# Design review: a minibinder for a Cytophagaceae ATP-binding protein

## The starting design

The starting design is a helical minibinder of 88 residues. Its target is an ATP-binding protein from Cytophagaceae, possibly a single domain of it.

Target sequence: MHLILFIGIPGSGKSTFYFQHFFHTHMRVNLDMLRTRNRENRLLEFCFQTQMPLVVDNTNVQLEERKKYIDAAKQHKFKVSGYYFESSLQASLERNAKRTGKQQVSEKGLKAKYYQLQIPEKTEGFDELFYVRVQDNFTFDISPWKDEV

Starting binder: MNLFELLLERFLNGEFNPFNPEDLNLFFYVLDAVLDGDSEGDEAFQKYKKDFLEFLIAMYPPLFKDDENDDEDDKEIYNELKEKLKKQ

Structure prediction before any mutation:
Amino acid sequence: MHLILFIGIPGSGKSTFYFQHFFHTHMRVNLDMLRTRNRENRLLEFCFQTQMPLVVDNTNVQLEERKKYIDAAKQHKFKVSGYYFESSLQASLERNAKRTGKQQVSEKGLKAKYYQLQIPEKTEGFDELFYVRVQDNFTFDISPWKDEV
Amino acid sequence: MNLFELLLERFLNGEFNPFNPEDLNLFFYVLDAVLDGDSEGDEAFQKYKKDFLEFLIAMYPPLFKDDENDDEDDKEIYNELKEKLKKQ
Repeated sequence: MHLILFIGIPGSGKSTFYFQHFFHTHMRVNLDMLRTRNRENRLLEFCFQTQMPLVVDNTNVQLEERKKYIDAAKQHKFKVSGYYFESSLQASLERNAKRTGKQQVSEKGLKAKYYQLQIPEKTEGFDELFYVRVQDNFTFDISPWKDEV
Repeated sequence: MNLFELLLERFLNGEFNPFNPEDLNLFFYVLDAVLDGDSEGDEAFQKYKKDFLEFLIAMYPPLFKDDENDDEDDKEIYNELKEKLKKQ
């Protein structure tokens, strides 16, 4: 089965990309939706026990956060693919400012995630790693990861 | 058809499958909206509110088997859904 790990700051296009590509085929595991780490862990375990393909749609900006999901997936013999969403601070602030309601995060919180961001590397244990760039609010460019860039 | 209408159609027709990723996504989308109060603006939810709440209550515990009695977070969700149902 397949665990997909999203990596990117708020406003980088993760949730839009999820709904376009994975809603019909992969369970969404999202901490804001689930509200607690306990519920997140239980949904992860449900997906692993039932062999359900899933997307972990969180910011996942730090190595330690990613390692937890990667290690759990490998323990359950899930394939791991990473999608790194281009995290331009200015572009993400602009997209975030256009959001309404609870989907909009504070500018301070977005900046904190930006400065915490540790760029992913395939050596973390990804079987595949992709680079995703928002071209406009509804389209994406997906390329294979290149370590020397 | 919006995601409320899709979920409604599946559980009213006896077609909801908790082992299907799309169906489970619909369940959690609607659950999240109900808990946030965002469902109150949806016409299908308002028309079938009792049916939605009864379905959410019935389906939530089986998805997380064997932890129902020991998990305070799940008891909180379950109690909140039951309180909303009482107001129907």

All structures and effects on binding described here are computed, not measured.

The binder's helix 2 lies across the target. At one end, its Pro21 and Leu24 meet target Met52 and nearby residues, while its Asn25 hydrogen-bonds to target Tyr18 and the backbone of Phe23, His26 and Arg28. At the other end, binder Asp32 and Asp36 pair with target Arg35 and Lys102. Helices 3 and 4 cover the target surface from Thr36 to Phe46.

Mutations are always in the binder. Each mutant is compared with the parent, the best design so far, which stays in place unless a mutant improves on it.

## The Phe23–His24 loop and the basic rim

Leu3Pro/Glu22Thr/Met59Leu/Leu85Tyr is predicted to weaken binding. Thr22 keeps the hydrogen bond to target His24 and adds one to its backbone, but Pro3 gives up contact with target Phe23 and may disturb helix 1. Positions 59 and 85 make no steady contact either way. Binder Asp73 also loses its hydrogen bonds to target Thr36 and Arg39.

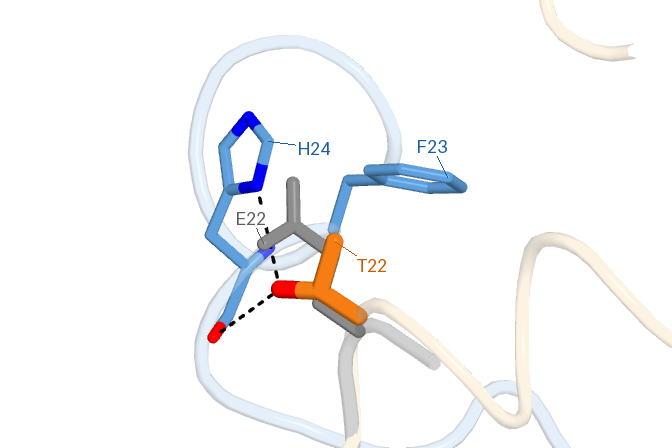
Glu22Thr beside target Phe23 and His24, with the old side chain in gray, the new one in orange and target residues in blue. Dashes in these pictures mark polar contacts in a single prediction; the text follows the consensus of the predictions, so the two can differ.

Tyr60Phe/Leu63Ile/Asp73Tyr/Asp74Glu is predicted to impair binding. Glu74 preserves the salt bridge to target Arg42, but Tyr73 only rests against target Thr36 and Arg39, where aspartate made hydrogen bonds. Ile63 loses target Phe46, and Phe60 loses a faint contact with target Arg39. Any of these losses could contribute.

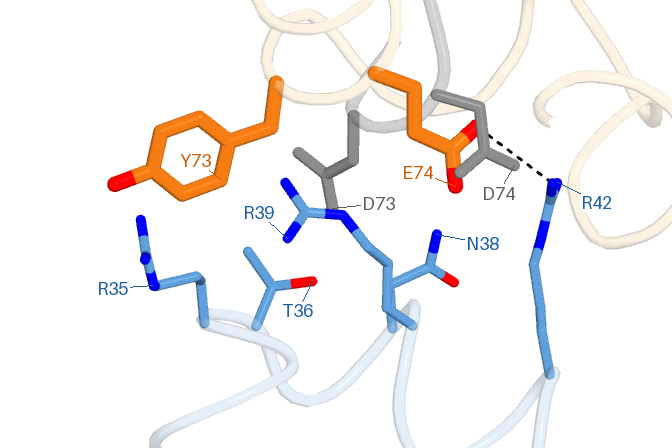
Asp73Tyr and Asp74Glu with target Thr36, Arg39 and Arg42.

With Leu3Gln/Asp32Glu/Asp36Ser/Asp67Leu, predicted binding weakens. Both positions 32 and 36 lose their salt bridges to target Arg35 and Lys102. Glu32 is still acidic, which suggests that side-chain length matters as well as charge. Gln3 only grazes target Phe23, and Leu67's new contact with target Arg42 does not compensate.

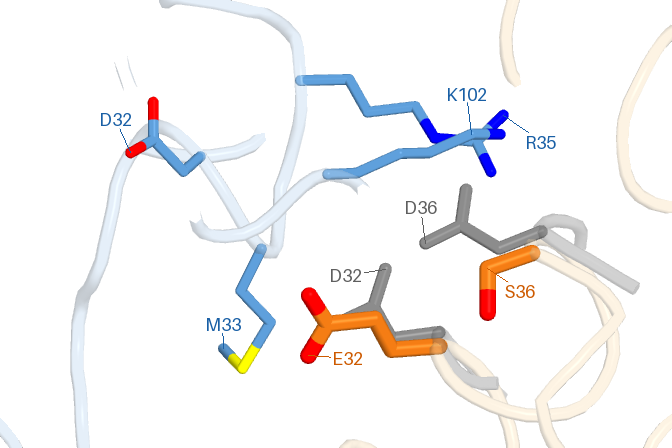
Asp32Glu and Asp36Ser with target Met33, Arg35 and Lys102.

Leu3Ile/Phe19Tyr/Glu22Thr/Asp71Pro is predicted to improve binding, and becomes the parent. Tyr19 keeps an aromatic ring against target Phe46 and Thr50, Thr22 again bonds to the backbone of target His24, and binder Tyr29 settles against target Phe23, Arg28 and Met33. Ile3 loses target Phe23 and Pro71 loses a hydrogen bond to target Asn38, so neither contact appears essential. Glu22Thr also appeared in the first mutant, so it does not guarantee a gain.

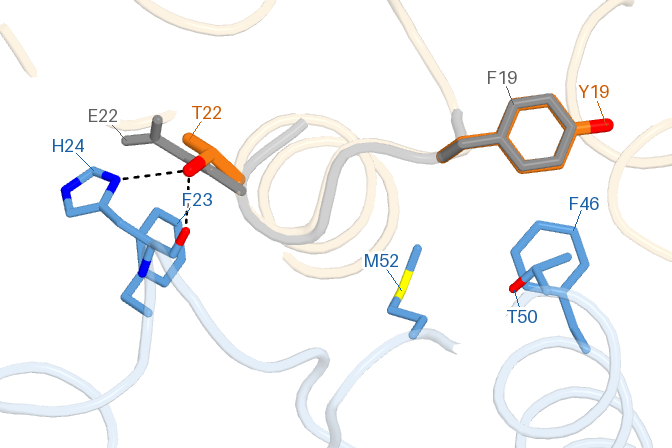
Phe19Tyr and Glu22Thr with target His24, Phe46 and Thr50.

## Helix 3 and the hydrophobic surface

Ala58Lys/Tyr60Glu/Pro62Leu is predicted to impair binding severely, and the model finds no reliable placement for the binder. In the parent, Tyr60 just brushes target Arg39 and Arg42, while Ala58 and Pro62 make no steady contact. These contacts do not explain so large an effect.

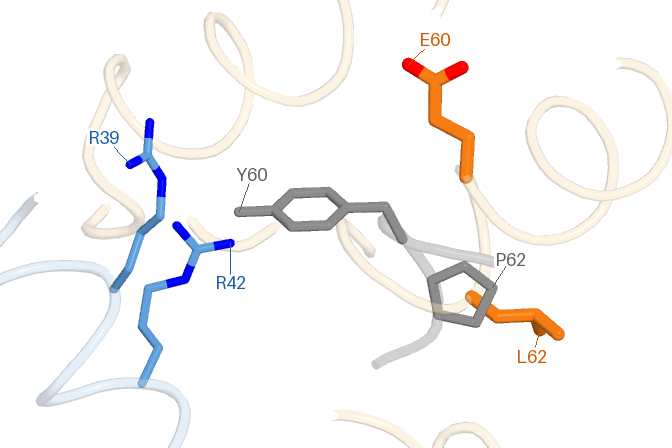
Tyr60Glu and Pro62Leu overlaid on the parent's pose, with target Arg39 and Arg42.

Leu26Met/Phe28Tyr/Leu35Ala/Ile77Phe is predicted to weaken binding. Met26, Tyr28 and Phe77 keep their predecessors' partners, but Ala35 is too short to cover target Arg35. Binder Tyr29 also loses its contacts with target Phe23, Arg28 and Met33. The reduced packing may outweigh new hydrogen bonds to target Asn38 and Arg42.

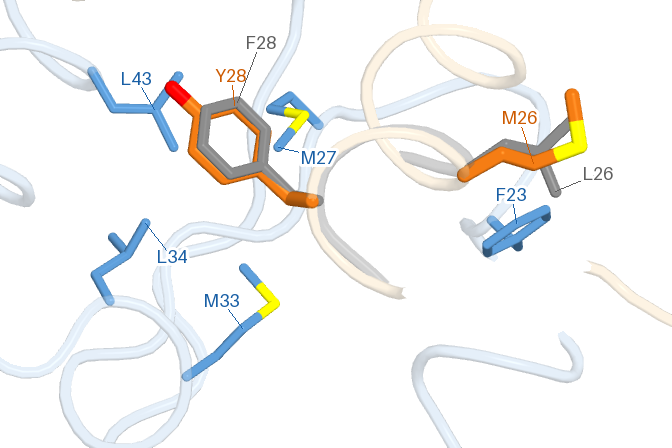
Phe28Tyr and Leu26Met with target Phe23, Met27, Met33 and Leu34.

For Pro21Tyr/Leu24Phe/Tyr29Arg/Leu35Phe, the prediction is much weaker binding, with no trustworthy complex. Larger rings may crowd the sites of Pro21, by target Thr25 and His26, and Leu24, among target Met27, Phe46 and Met52. Arg29 would also bring a positive charge close to target Arg28.

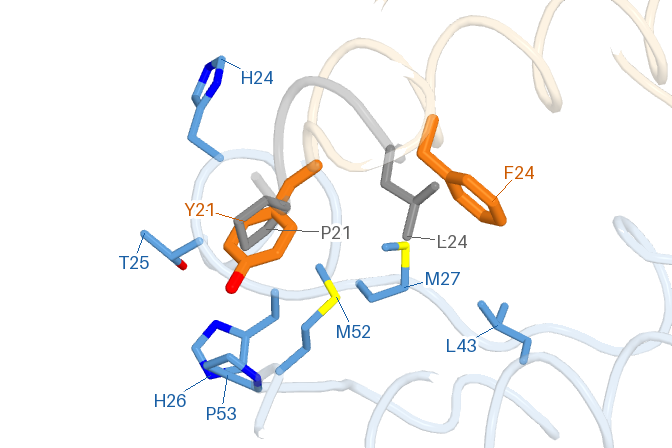
Pro21Tyr and Leu24Phe with target Thr25, His26, Met27 and Met52.

Leu24Val/Phe28Tyr/Leu63Phe/Phe64Arg is predicted to weaken binding sharply. The shorter Val24 reaches target Met27 but no longer Phe46 or Met52, and Tyr28 loses target Met27. Arg64 gives up the phenylalanine's contacts with target Arg42 and Leu43, and adds positive charge to a basic region. Phe63 takes over those contacts, apparently without making up the loss.

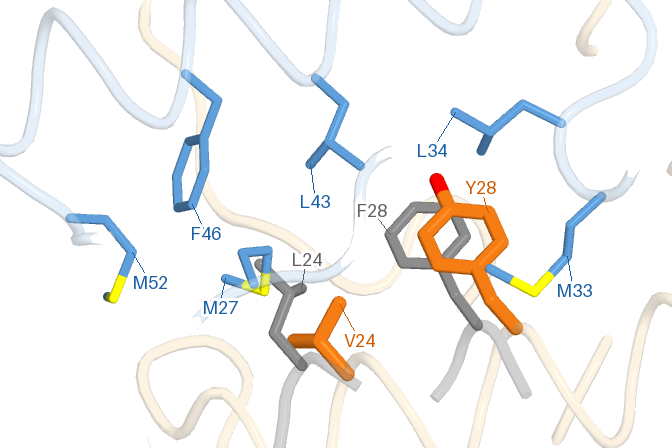
Phe28Tyr and Leu24Val with target Met27, Met33, Phe46 and Met52.

## The middle of helix 2 and its surroundings

Asn25Tyr/Leu26Phe/Tyr29Leu/Asp36Gln is predicted to impair binding greatly, leaving the binder's position unresolved. Asparagine's small amide both donates and accepts hydrogen bonds, and a tyrosine is unlikely to reproduce its fit to the target backbone. The mutant also removes the ring that lay against target Arg28 and the charge that paired with target Arg35 and Lys102.

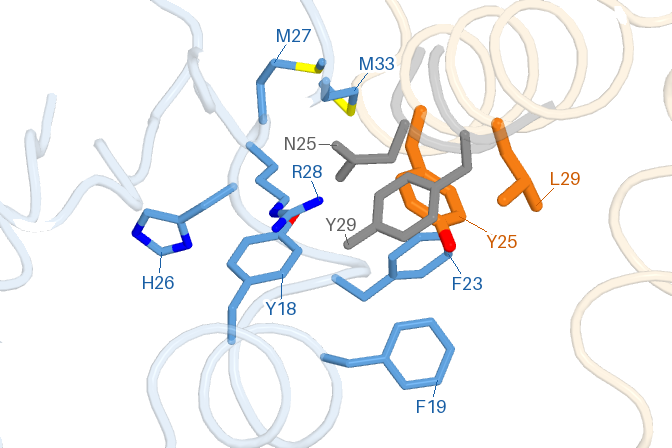
Asn25Tyr and Tyr29Leu overlaid on the parent's pose, with target Tyr18, Phe23, His26 and Arg28.

Phe28Leu/Tyr29His/Pro62Leu/Asp66Asn is predicted to strengthen binding, and all four mutations carry forward. His29 hydrogen-bonds to target Arg28 while lying against target Phe19 and Met33. Leu28 retains only target Met33, but helix 3 gains hydrophobic contacts: Leu62 with target Phe46, Leu63 with target Leu43 and Phe46, and Phe64 with target Leu34. The smaller residue at 28 may make room for this. Asn66 has no steady partner.

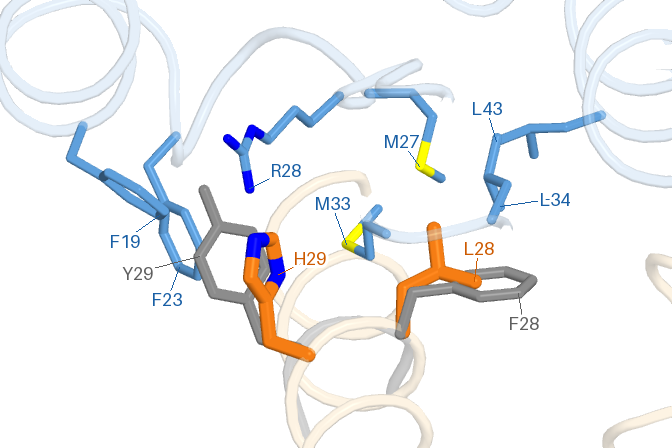
Tyr29His and Phe28Leu with target Phe19, Arg28, Met33 and Leu34.

Asn25Leu/Tyr60Glu/Ile77Asp is predicted to weaken binding drastically, and no dependable binding mode emerges. Leucine is close to asparagine in size, but its side chain cannot hydrogen-bond to target Tyr18 or the nearby backbone. The other two mutations replace residues that rested against target Arg39, so position 25 is a likely cause rather than an isolated one.

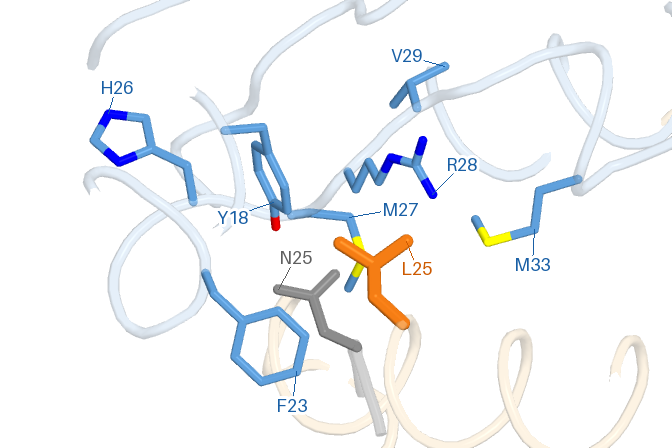
Asn25Leu overlaid on the parent's pose, with target Tyr18, Phe23, His26 and Arg28.

## The Met27–Met52 patch and Arg39

Pro21Ile/Tyr60Glu/Asp73Glu is predicted to improve binding, making it the new parent. Ile21 keeps target Thr25 and His26 and trades Met52 for Met27, while binder Tyr19 and Leu24 pick up target Met52. Glu60 forms a salt bridge with target Arg39, and Glu73 reaches target Thr36. Tyr60Glu was present in two heavily impaired mutants, so its companions or the surrounding sequence probably account for those results.

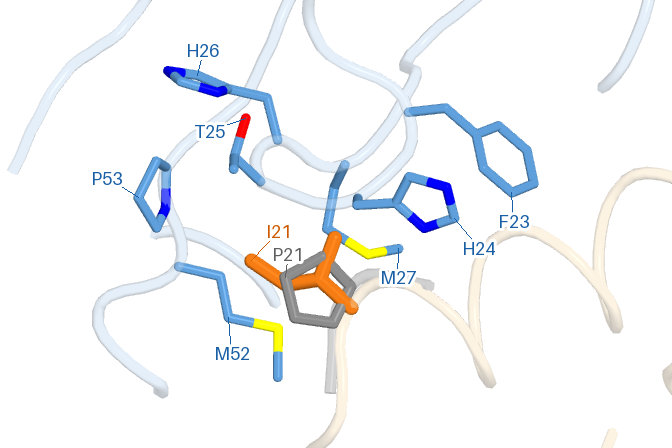
Pro21Ile with target Thr25, His26, Met27 and Met52.

Ile21Pro/Leu62Pro/Lys65Met/Pro71Asp, which restores three starting residues, is predicted to impair binding strongly. Pro21 returns from target Met27 to Met52, which binder Tyr19 loses, and Pro62 loses target Phe46. Asp71 only skims target Asn38. Met65 removes a positive charge beside target Arg42, but also most of the contact there. Together, these changes suggest that the lost packing matters.

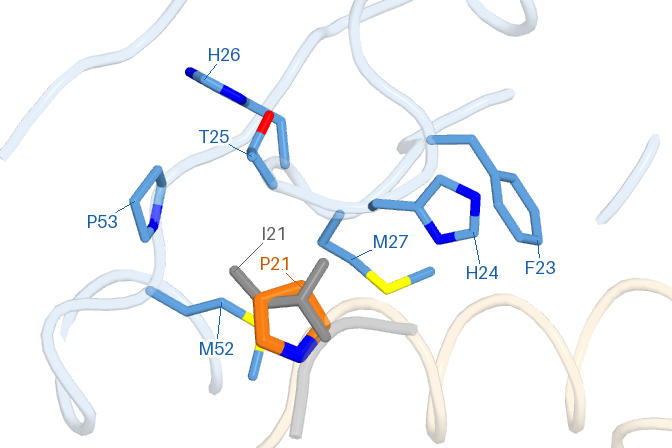
Ile21Pro with target Thr25, His26, Met27 and Met52.

## Along the arginines and back to the loop

His29Val/Phe64Gln/Lys65Asp/Asp74Thr brings a large predicted weakening, with no credible docked arrangement. Val29 cannot make histidine's hydrogen bond to target Arg28, and Gln64 removes the ring that met target Leu34 and Arg39. Thr74 replaces an aspartate bonded to target Thr36 and Asn38. Asp65 should suit target Arg42 in charge, but any such benefit is hidden.

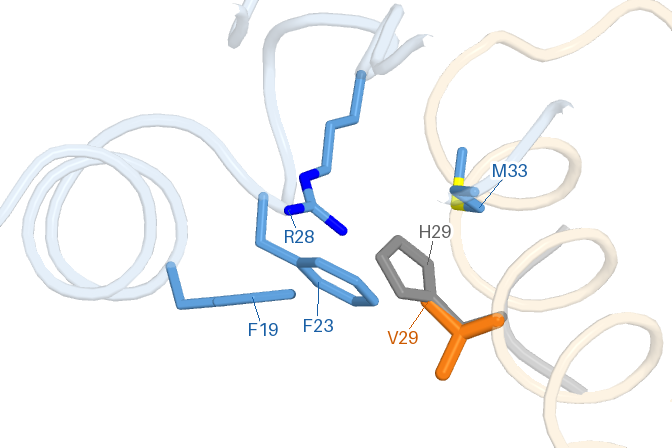
His29Val overlaid on the parent's pose, with target Phe19, Arg28 and Met33.

Asn25Tyr/Leu26Tyr/Asp32Met/Glu60Asp is predicted to impair binding heavily, and the binder cannot be placed with confidence. The amide at 25 is gone again, and a bulkier residue faces target Phe23 from position 26. Met32 cannot form a salt bridge with target Arg35, and Asp60 may be too short to reach target Arg39.

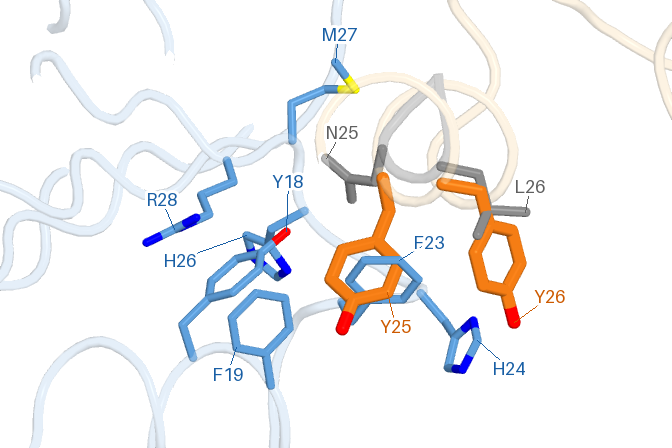
Asn25Tyr and Leu26Tyr overlaid on the parent's pose, with target Tyr18, Phe23, His26 and Arg28.

Predicted binding is also far weaker for Asn25Leu/Leu28Val/Leu35Gln/Lys65Tyr, which yields no reliable complex. Val28 offers less reach toward target Met33, Gln35 is more polar against target Arg35, and Tyr65 is bulkier beside target Arg42. Every mutant lacking Asn25 has now lost its placement, which points to that residue's hydrogen bonds, although it was never changed alone.

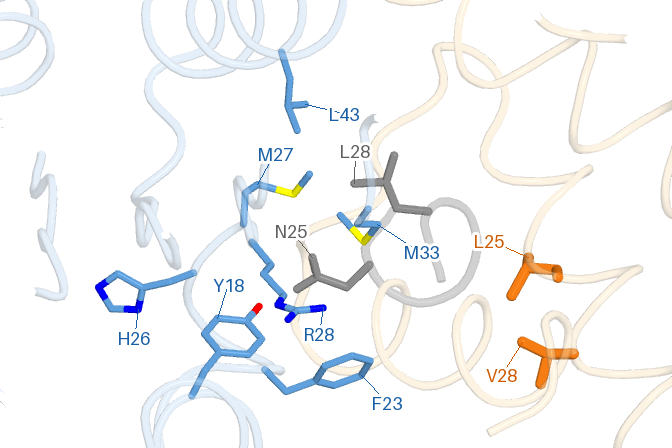
Asn25Leu and Leu28Val overlaid on the parent's pose, with target Tyr18, Phe23, Arg28 and Met33.

Pro18Glu/Leu35Gln/Glu60Gln is predicted to weaken binding severely, again leaving the pose uncertain. Gln60 lacks the charge to pair with target Arg39, and Gln35 probably suits the hydrocarbon stem of target Arg35 less well than leucine does. Glu18 puts a charge where proline lightly met the hydrophobic target residues Phe46 and Met52.

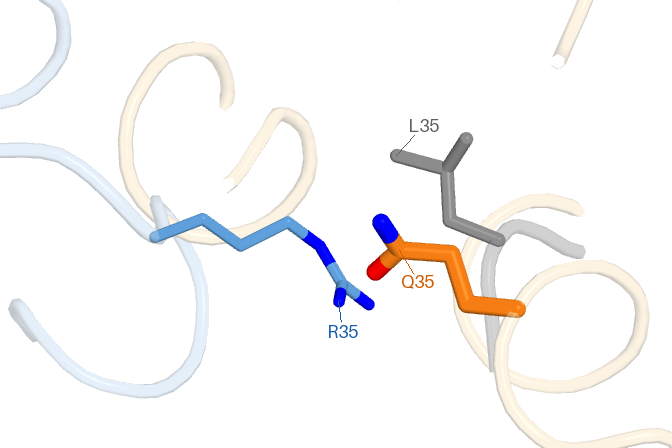
Leu35Gln overlaid on the parent's pose, with target Arg35.

Leu24Ile/Leu26Ala/Lys65Glu/Pro71Arg is predicted to impair binding substantially. Like valine, Ile24 keeps target Met27 but loses Phe46 and Met52, suggesting that leucine's shape matters. Ala26 scarcely reaches target Phe23, and binder Tyr19, Ile21 and Leu62 each lose a hydrophobic contact. Glu65 forms no salt bridge with target Arg42, while Arg71 keeps the contact with target Asn38.

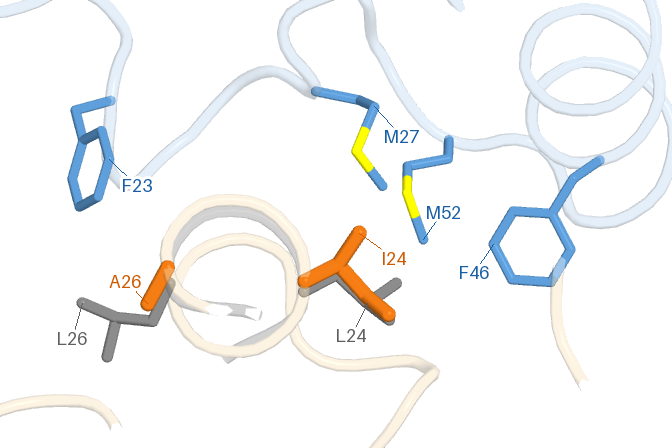
Leu24Ile and Leu26Ala with target Phe23, Met27, Phe46 and Met52.

## What this target wants

The best design combines Leu3Ile/Phe19Tyr/Glu22Thr/Asp71Pro, Phe28Leu/Tyr29His/Pro62Leu/Asp66Asn and Pro21Ile/Tyr60Glu/Asp73Glu. It is predicted to bind much more strongly than the start, with a confidently modelled interface.

Final binder: MNIFELLLERFLNGEFNPYNITDLNLFLHVLDAVLDGDSEGDEAFQKYKKDFLEFLIAMEPLLFKNDENDPEEDKEIYNELKEKLKKQ

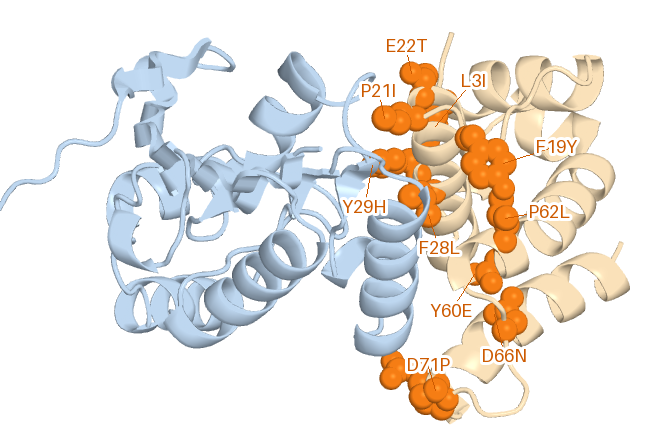
The final complex, with the target in pale blue, the binder in pale orange and side chains that differ from the start as orange spheres.

Because mutations always came in groups, the preferences at individual positions are inferences. The predictions most consistently favor two residues on the binder's helix 2: Asn25, hydrogen-bonded to target Tyr18 and the nearby backbone, and Leu24, seated among target Met27, Phe46 and Met52.

Around these, they favor hydrophobic coverage. Binder Tyr19, Ile21, Leu62, Leu63 and Phe64 cover target Met27, Met52, Phe46, Leu43 and Leu34, while leucines at 26, 28 and 35 meet target Phe23, Met33 and Arg35. At the polar edges, they favor binder Thr22 by target His24, His29 by target Arg28, and Asp74 by target Thr36 and Asn38. Acids of suitable length complete the interface: binder Asp32 and Asp36 for target Arg35 and Lys102, Glu60 for target Arg39, and Asp70 for target Arg42.

The predictions argue against replacing binder Asn25, putting β-branched or aromatic residues at 24, shrinking or adding polarity to Leu35, making Phe64 polar, and neutralizing the paired acids. Opposite charge alone does not appear to be enough, since the side chain must also reach its partner.